# Tuning a minibinder against a Planktothrix calcium-binding protein

The target, a calcium-binding protein from an unclassified Planktothrix: MIFGGLGNDTLSGDLGNDTVLGETGNDLLVGNVGDDLLSGGSGNDNLYGGDGKDLIHGGQGDDLVDGANGDDFITGDLGNDTLNGGVGSDSLIGGQGADIFMLNPGENADFILDFVGGEDLLKLTQNYSFNQLTILQGSGTQAGNTLIQVAANNELLATLIGVPANSITANSFTLN

The starting design, a 65-residue minibinder: DDDDDEEEEEIEMKLFMLKEMYRVLKRYYKKLKNSGNGLPFPIEQLEFYMERVERTIEELEEELQ

Computed backbone of the complex, before any changes:
Amino acid sequence: MIFGGLGNDTLSGDLGNDTVLGETGNDLLVGNVGDDLLSGGSGNDNLYGGDGKDLIHGGQGDDLVDGANGDDFITGDLGNDTLNGGVGSDSLIGGQGADIFMLNPGENADFILDFVGGEDLLKLTQNYSFNQLTILQGSGTQAGNTLIQVAANNELLATLIGVPANSITANSFTLN
Amino acid sequence: DDDDDEEEEEIEMKLFMLKEMYRVLKRYYKKLKNSGNGLPFPIEQLEFYMERVERTIEELEEELQ
């Protein structure tokens, strides 16, 4: 178990399943290899999961979270957070505040569990723009959800849980 | 004694952080579990991490005894 305490710290887990806690200050937390548990605490933190199935909690403040490789579970909690699931099928919760969820073509689709239109934003990477997407209302088990796909090849980028497709417009995306 | 006081305060701060994290996870778990049949994501992964946080809290609480 690794702790930062007061001040702006840089914390790194070694190999194995680690618990890394930044506490207060603007911290850099890195899980590295293994199924890690990262919590930034208070302050504006940078959290990187690394390889494995990580649980990453931003905490209070405006946090930057990157799950990196593996199927990760990420919460921003309080503040205006930027969440990147990375490679793998990730689950993202922005929490309170105006959050940015990154959509990465070619890096598997993510679940976005609490997107709030008019408050939160989606950010496309790889020089994609909104007009290259298909926004679909789900069916069957997905009937309450929105699916966001690359129009050219139907690659799924994200599933927005509990979000009607007609509420997702160009205004739901960051400006270039 | 001063060293003992600082060590106990550090443990209490860690417990505070982990308990706040657990509370947030539990709130979302309840919301997601109540959302109906056919959850499209791995709720079991959230359950696993909530249990891991809870065990870490219990271990730290034993250090205070």

The site spans the target's strands and neighboring loops, where hydrophobic residues such as Phe3, Leu37, Leu55, Phe73 and Ile161 lie among aspartates and small polar side chains. The binder has two helices joined by a loop and initially lacks a reliable docking position.

Nothing here is measured in a lab; structures and outcomes alike are computed predictions. Each variant is built from and compared with the template, the best design so far.

## 1. L25I/T56V

Does L25I/T56V strengthen predicted binding?

Result: No, it roughly matches the start, which remains the template. The binder does find a position, with Ile25 in helix 1 against target Leu55 and Phe73, but Val56 in helix 2 only grazes the surface.

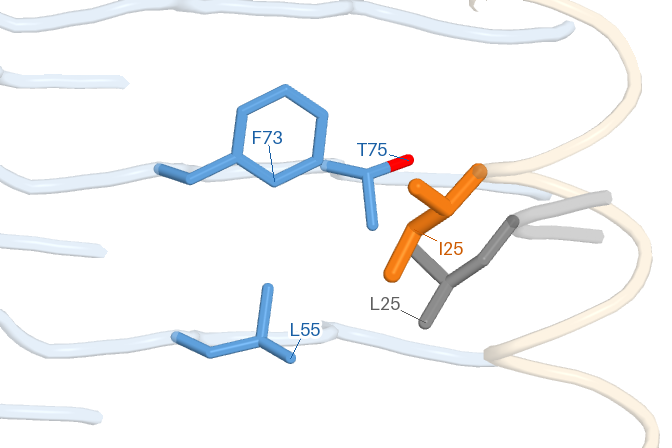
L25I (old side chain gray, new orange) near target Leu55, Phe73 and Thr75 (blue). In every panel, a dashed line is a polar contact in that particular model; the text counts only contacts that most of the models share.

## 2. K14R/F41M/Q45I

Is predicted binding preserved in K14R/F41M/Q45I?

Result: Yes, essentially preserved. In helix 1, Arg14 forms a salt bridge with target Glu23. In helix 2, Met41 meets target Phe111 and Ile45 meets target Phe73. These plausible contacts bring no clear advantage, so the template stays.

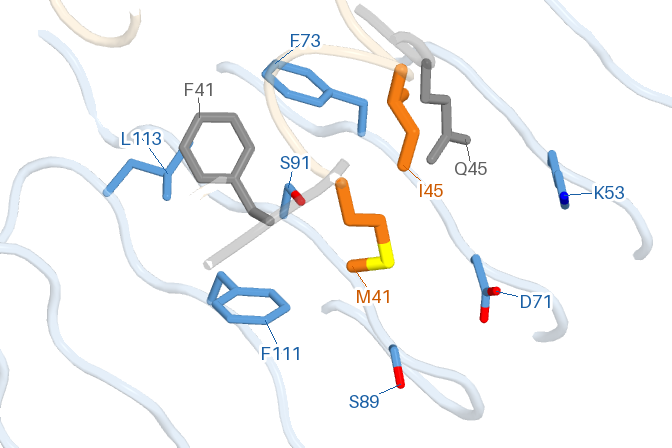
F41M/Q45I near target Phe73, Ser89 and Phe111.

## 3. Y49F

After Y49F, is the binder expected to bind more or less avidly?

Result: More avidly, by prediction, and this becomes the template. The binder now docks, with Phe49 in helix 2 nestled among target Leu37, Lys53, Asp54, Leu55 and Phe73. Only a hydroxyl is removed, suggesting that this largely hydrophobic patch prefers a ring with no polar group to bury.

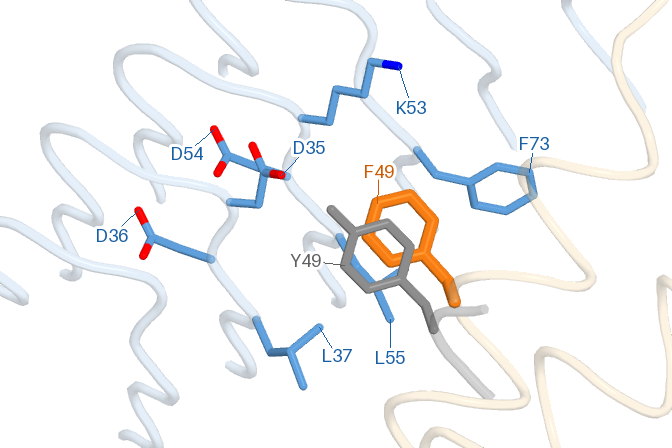
Y49F near target Leu37, Leu55 and Phe73.

## 4. F41W/L46S/F49Y/R52N

Does F41W/L46S/F49Y/R52N bring stronger modelled binding?

Result: No, modelled binding weakens, and the template stays. Reliable docking disappears. In the template's helix 2, Phe41 rests on target Phe111, Leu46 and Phe49 share target Phe73, and Arg52 hydrogen-bonds to the backbone of target Asp35. Restoring Tyr49 probably hurts, though the other mutations may too.

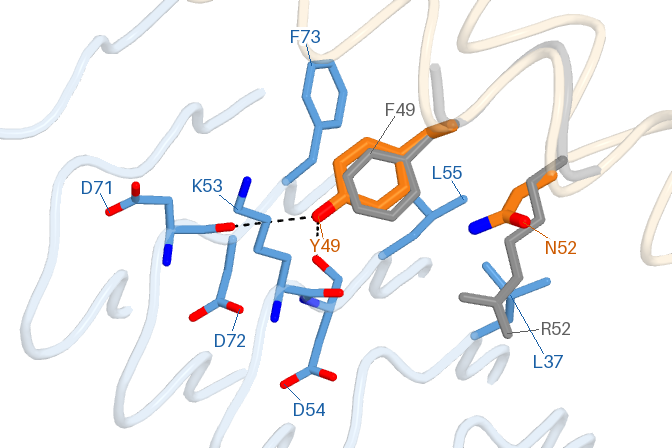
F49Y/R52N near target Leu37, Leu55 and Phe73.

## 5. L32Y/N37L/L39V/V53L

Does predicted binding hold up in L32Y/N37L/L39V/V53L?

Result: It is preserved and improved, and all four mutations carry forward. Two glancing contacts become fuller: Tyr32 in helix 1 lies against target Leu113 and Ile161, and Leu53 in helix 2 against target Leu37 and Leu55. The binder's loop residues Leu37 and Val39 make little or no contact. Larger side chains plausibly fill gaps, but no single mutation can be credited.

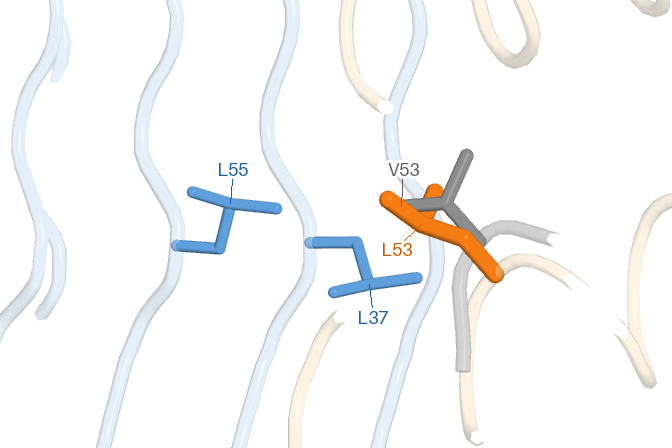
V53L near target Leu37 and Leu55.

## 6. M13Q/K14M/L46M

After M13Q/K14M/L46M, is modelled binding tighter or looser?

Result: Tighter, it seems, making this the template. In helix 1, Gln13 keeps target Phe3 but loses Glu23, while Met14 inherits lysine's contacts with target Met1, Phe3 and Leu21. Met46 in helix 2 still meets target Phe73. Removing a charge from hydrophobic surroundings may help, but the loop also shifts: binder Leu37 reaches target Ile161, and binder Gly38 replaces Pro40 in hydrogen-bonding to target Gln142.

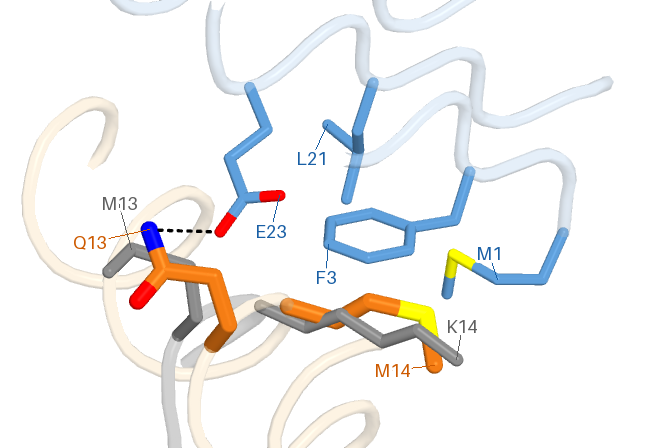
M13Q/K14M near target Met1, Phe3, Leu21 and Glu23.

## 7. Y28L

Does Y28L improve on the template's predicted binding?

Result: No, predicted binding weakens sharply, so Tyr28 stays. Either side chain in this helix 1 position touches target Ile93, but with leucine, binder Glu10 and Gln13 lose target Phe3, and binder Met14 loses target Met1. The larger aromatic residue may set how the whole helix lies.

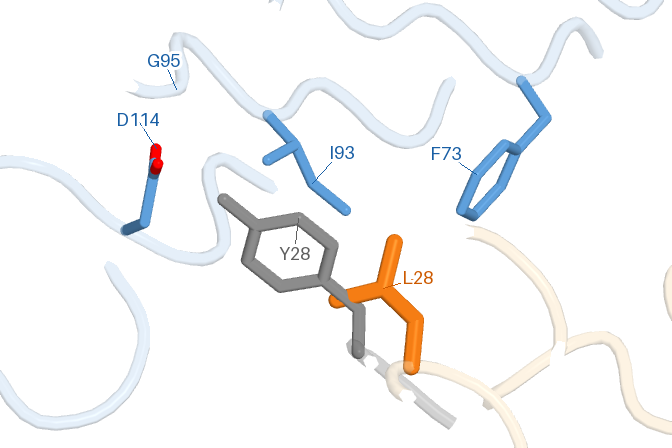
Y28L near target Phe73, Ile93 and Asp114.

## 8. M14I/G36D/L37A/V39T

Is computed binding preserved in M14I/G36D/L37A/V39T?

Result: No, it is greatly reduced, and the variant is dropped. Binder Ile14 keeps methionine's partners, but the loop loses its hold. Its Ala37 and Thr39 no longer reach target Ile161, its backbone hydrogen bonds to target Asn145 and Gln142 vanish, and its Asp36 finds no lasting partner. A less hydrophobic loop is the likely cause.

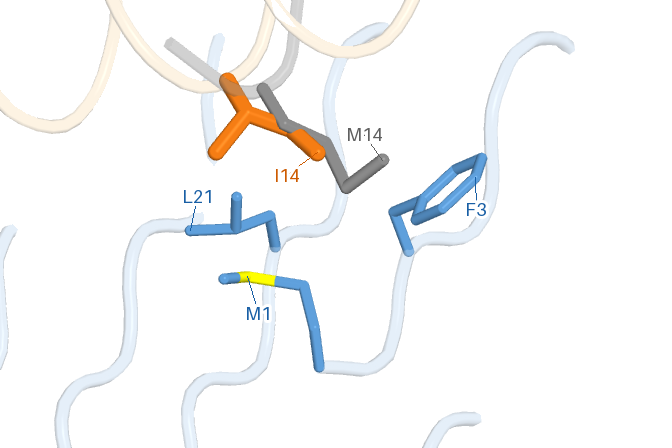
M14I near target Met1, Phe3 and Leu21.

## 9. D3E/T56E

After D3E/T56E, is predicted affinity higher or lower?

Result: Apparently neither, so the template stays. In helix 2, Thr56 only brushes the surface, whereas the longer Glu56 hydrogen-bonds to target Thr19 and rests on target Leu37. Binder position 3 has no lasting contact either way. An added hydrogen bond need not pay, perhaps because both partners must shed water.

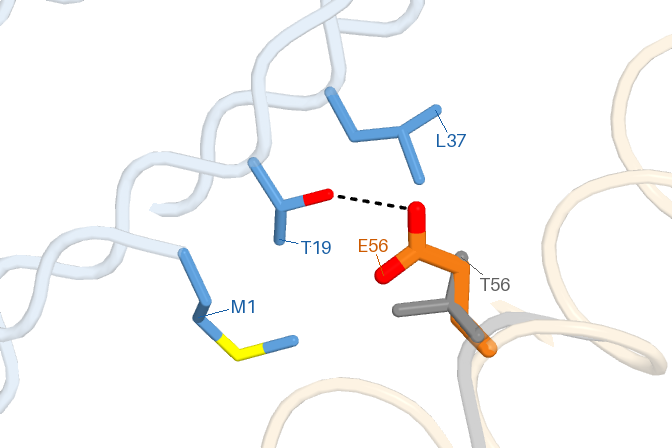
T56E near target Met1, Thr19 and Leu37.

## 10. D4E/T56E

Does D4E/T56E give stronger computed binding?

Result: No, it about matches the template, which is retained. Binder Glu56 again bonds to target Thr19, while position 4, early in helix 1, stays off the interface. Binder Leu37 gains target Gly144, and binder Val24 loses target His57.

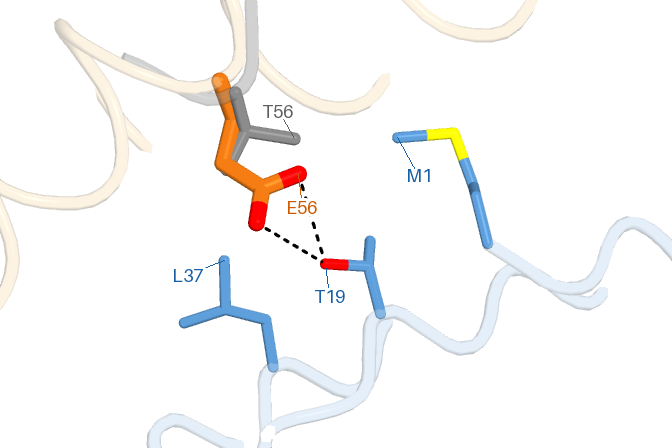
T56E beside target Met1, Thr19 and Leu37.

## 11. L18G/V24A/M46V/F49K

Is predicted binding maintained in L18G/V24A/M46V/F49K?

Result: No, it falls steeply, and the template stands. The binder no longer docks convincingly. Its positions 18, 24 and 46, formerly against target Leu21, His57 and Phe73 respectively, all shrink, and glycine may destabilize helix 1. Putting a charge at Phe49's hydrophobic seat is probably costly too, but these effects cannot be separated.

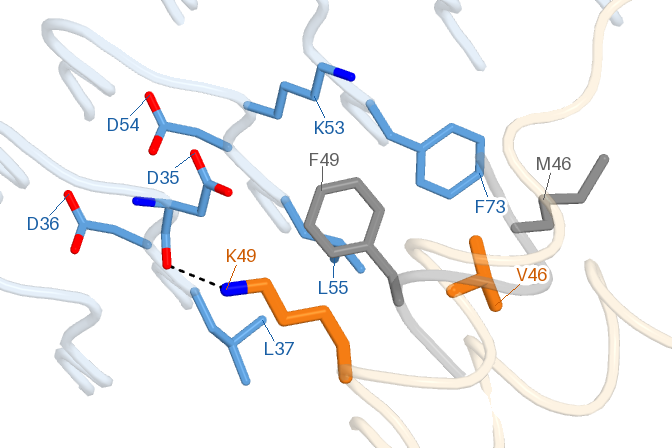
M46V/F49K near target Leu37, Lys53, Leu55 and Phe73.

## 12. Y29H

After Y29H, does the modelled binder hold more or less avidly?

Result: Far less avidly, by prediction, so Tyr29 stays. Neither residue at this helix 1 position steadily touches the target, so direct contacts do not explain the drop. However, binder Leu37 and Val39 leave target Ile161, and binder Gly38 loses its bond to target Gln142. Tyr29 may brace the loop from within the binder.

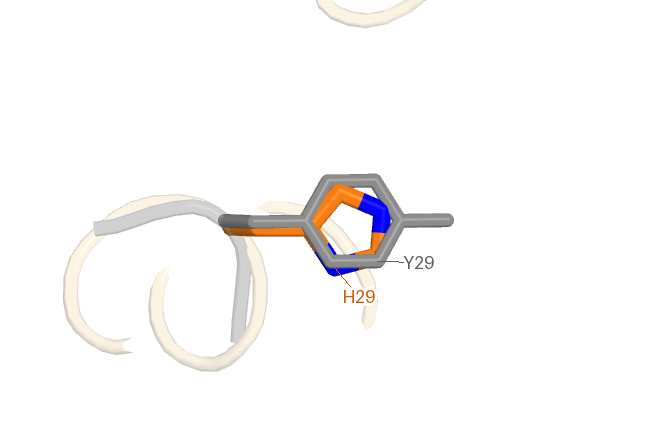
Y29H, with no target residue close enough to draw.

## 13. P40E/T56E

Does P40E/T56E bring about stronger predicted binding?

Result: Yes, stronger binding is predicted, and both mutations carry forward. Binder Glu56 again engages target Thr19 and Leu37, while position 40, at the start of helix 2, lacks a lasting contact before or after. Binder Leu25 gains target Leu55, and binder Leu18 loses target Leu21. Since T56E brings no gain in variants 9 and 10, P40E probably matters, alone or in combination, perhaps by changing how the loop joins the helix.

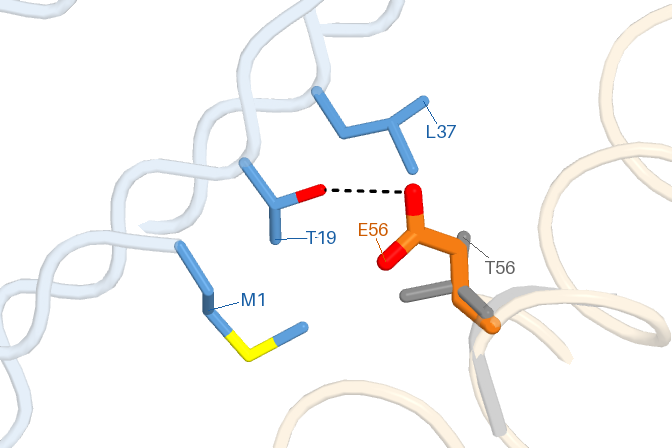
T56E with target Met1, Thr19 and Leu37.

## 14. D5E

Is modelled binding preserved with D5E?

Result: Yes, essentially unchanged, and the template stays. Position 5 in helix 1 keeps its charge and remains off the interface, which probably explains the tolerance.

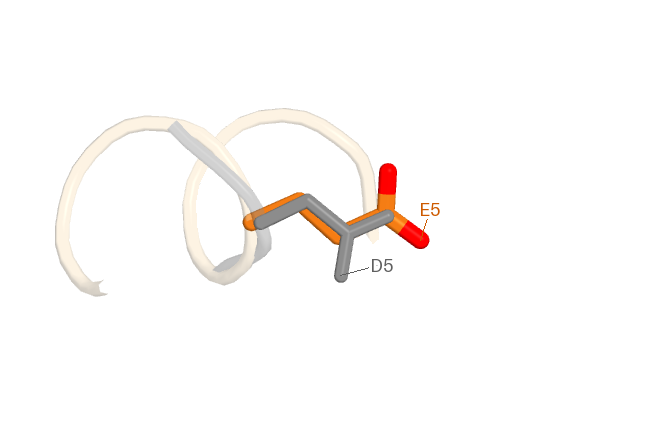
D5E, with no target residue near enough to show.

## 15. Q13M/R23N

After Q13M/R23N, is expected binding stronger or weaker?

Result: Apparently neither, and the mutations are not kept. In helix 1, Met13 touches target Glu23 as well as Phe3, while position 23 has no steady partner either way. This near-neutral reversal hints that Gln13 is not the main source of variant 6's gain.

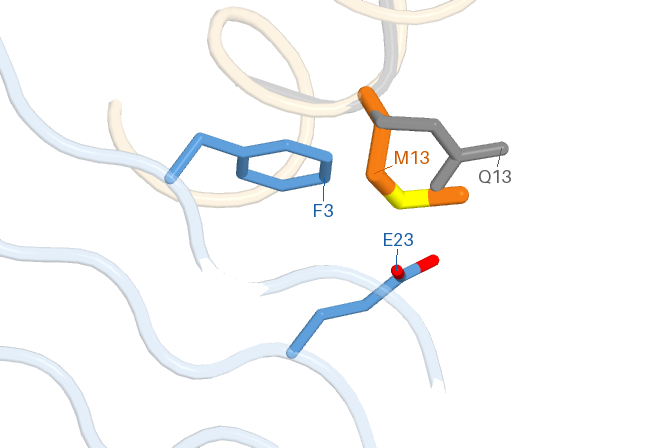
Q13M near target Phe3 and Glu23.

## 16. L25A/L37I

Does L25A/L37I strengthen computed binding?

Result: No, computed binding weakens, and the template stays. In helix 1, Ala25 loses target Leu55 and only skims Phe73. In the loop, Ile37 loses the backbone hydrogen bond to target Asn145 and merely brushes Ile161. Alanine may be too short and isoleucine the wrong shape; either or both could explain the loss, which new hydrogen bonds elsewhere do not offset.

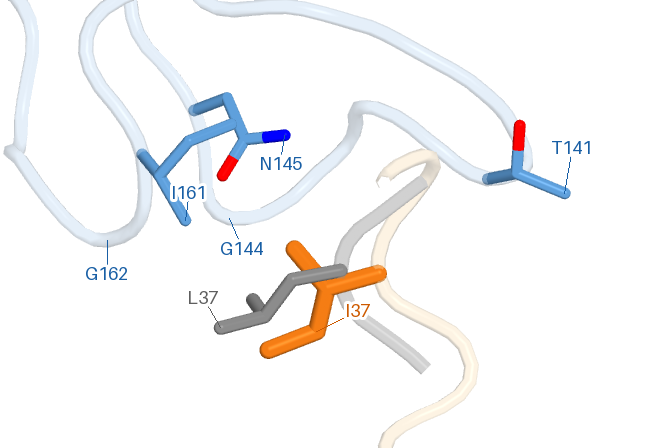
Binder L37I near target Thr141, Asn145 and Ile161.

## The final design

Variant 13 is the best overall and is predicted to bind far better than the start. It carries M13Q/K14M/L32Y/N37L/L39V/P40E/L46M/Y49F/V53L/T56E.

Its sequence: DDDDDEEEEEIEQMLFMLKEMYRVLKRYYKKYKNSGLGVEFPIEQMEFFMERLEREIEELEEELQ

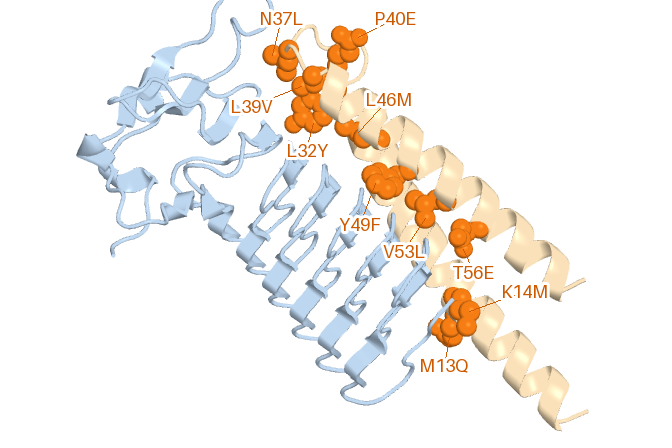
The final complex, with the target pale blue, the binder pale orange and side chains that differ from the start as orange spheres.

## What this target wants

The predictions favor substantial hydrophobic side chains over target Leu37, Leu55 and Phe73. Binder Phe49 has the clearest support, joined by Leu25, Met46 and Leu53. Beside them, binder Gln45, Arg52 and Glu56 supply polar groups for hydrogen bonds, while Phe41 and Pro42 cover target Phe111.

At one end of the site, the favored design lays uncharged Met14 and Met17 over target Phe3 and Leu21. At the other, the binder's aromatic Tyr32 and aliphatic Leu37 and Val39 gather around target Ile161. The predictions also favor keeping binder Tyr28 and Tyr29, although the latter has no steady target contact.

They argue against a hydroxyl or charge at binder position 49, and against combinations that shrink the central hydrophobic side chains or make the loop more polar. Swapping acidic residues near the binder's N-terminus offers no predicted benefit.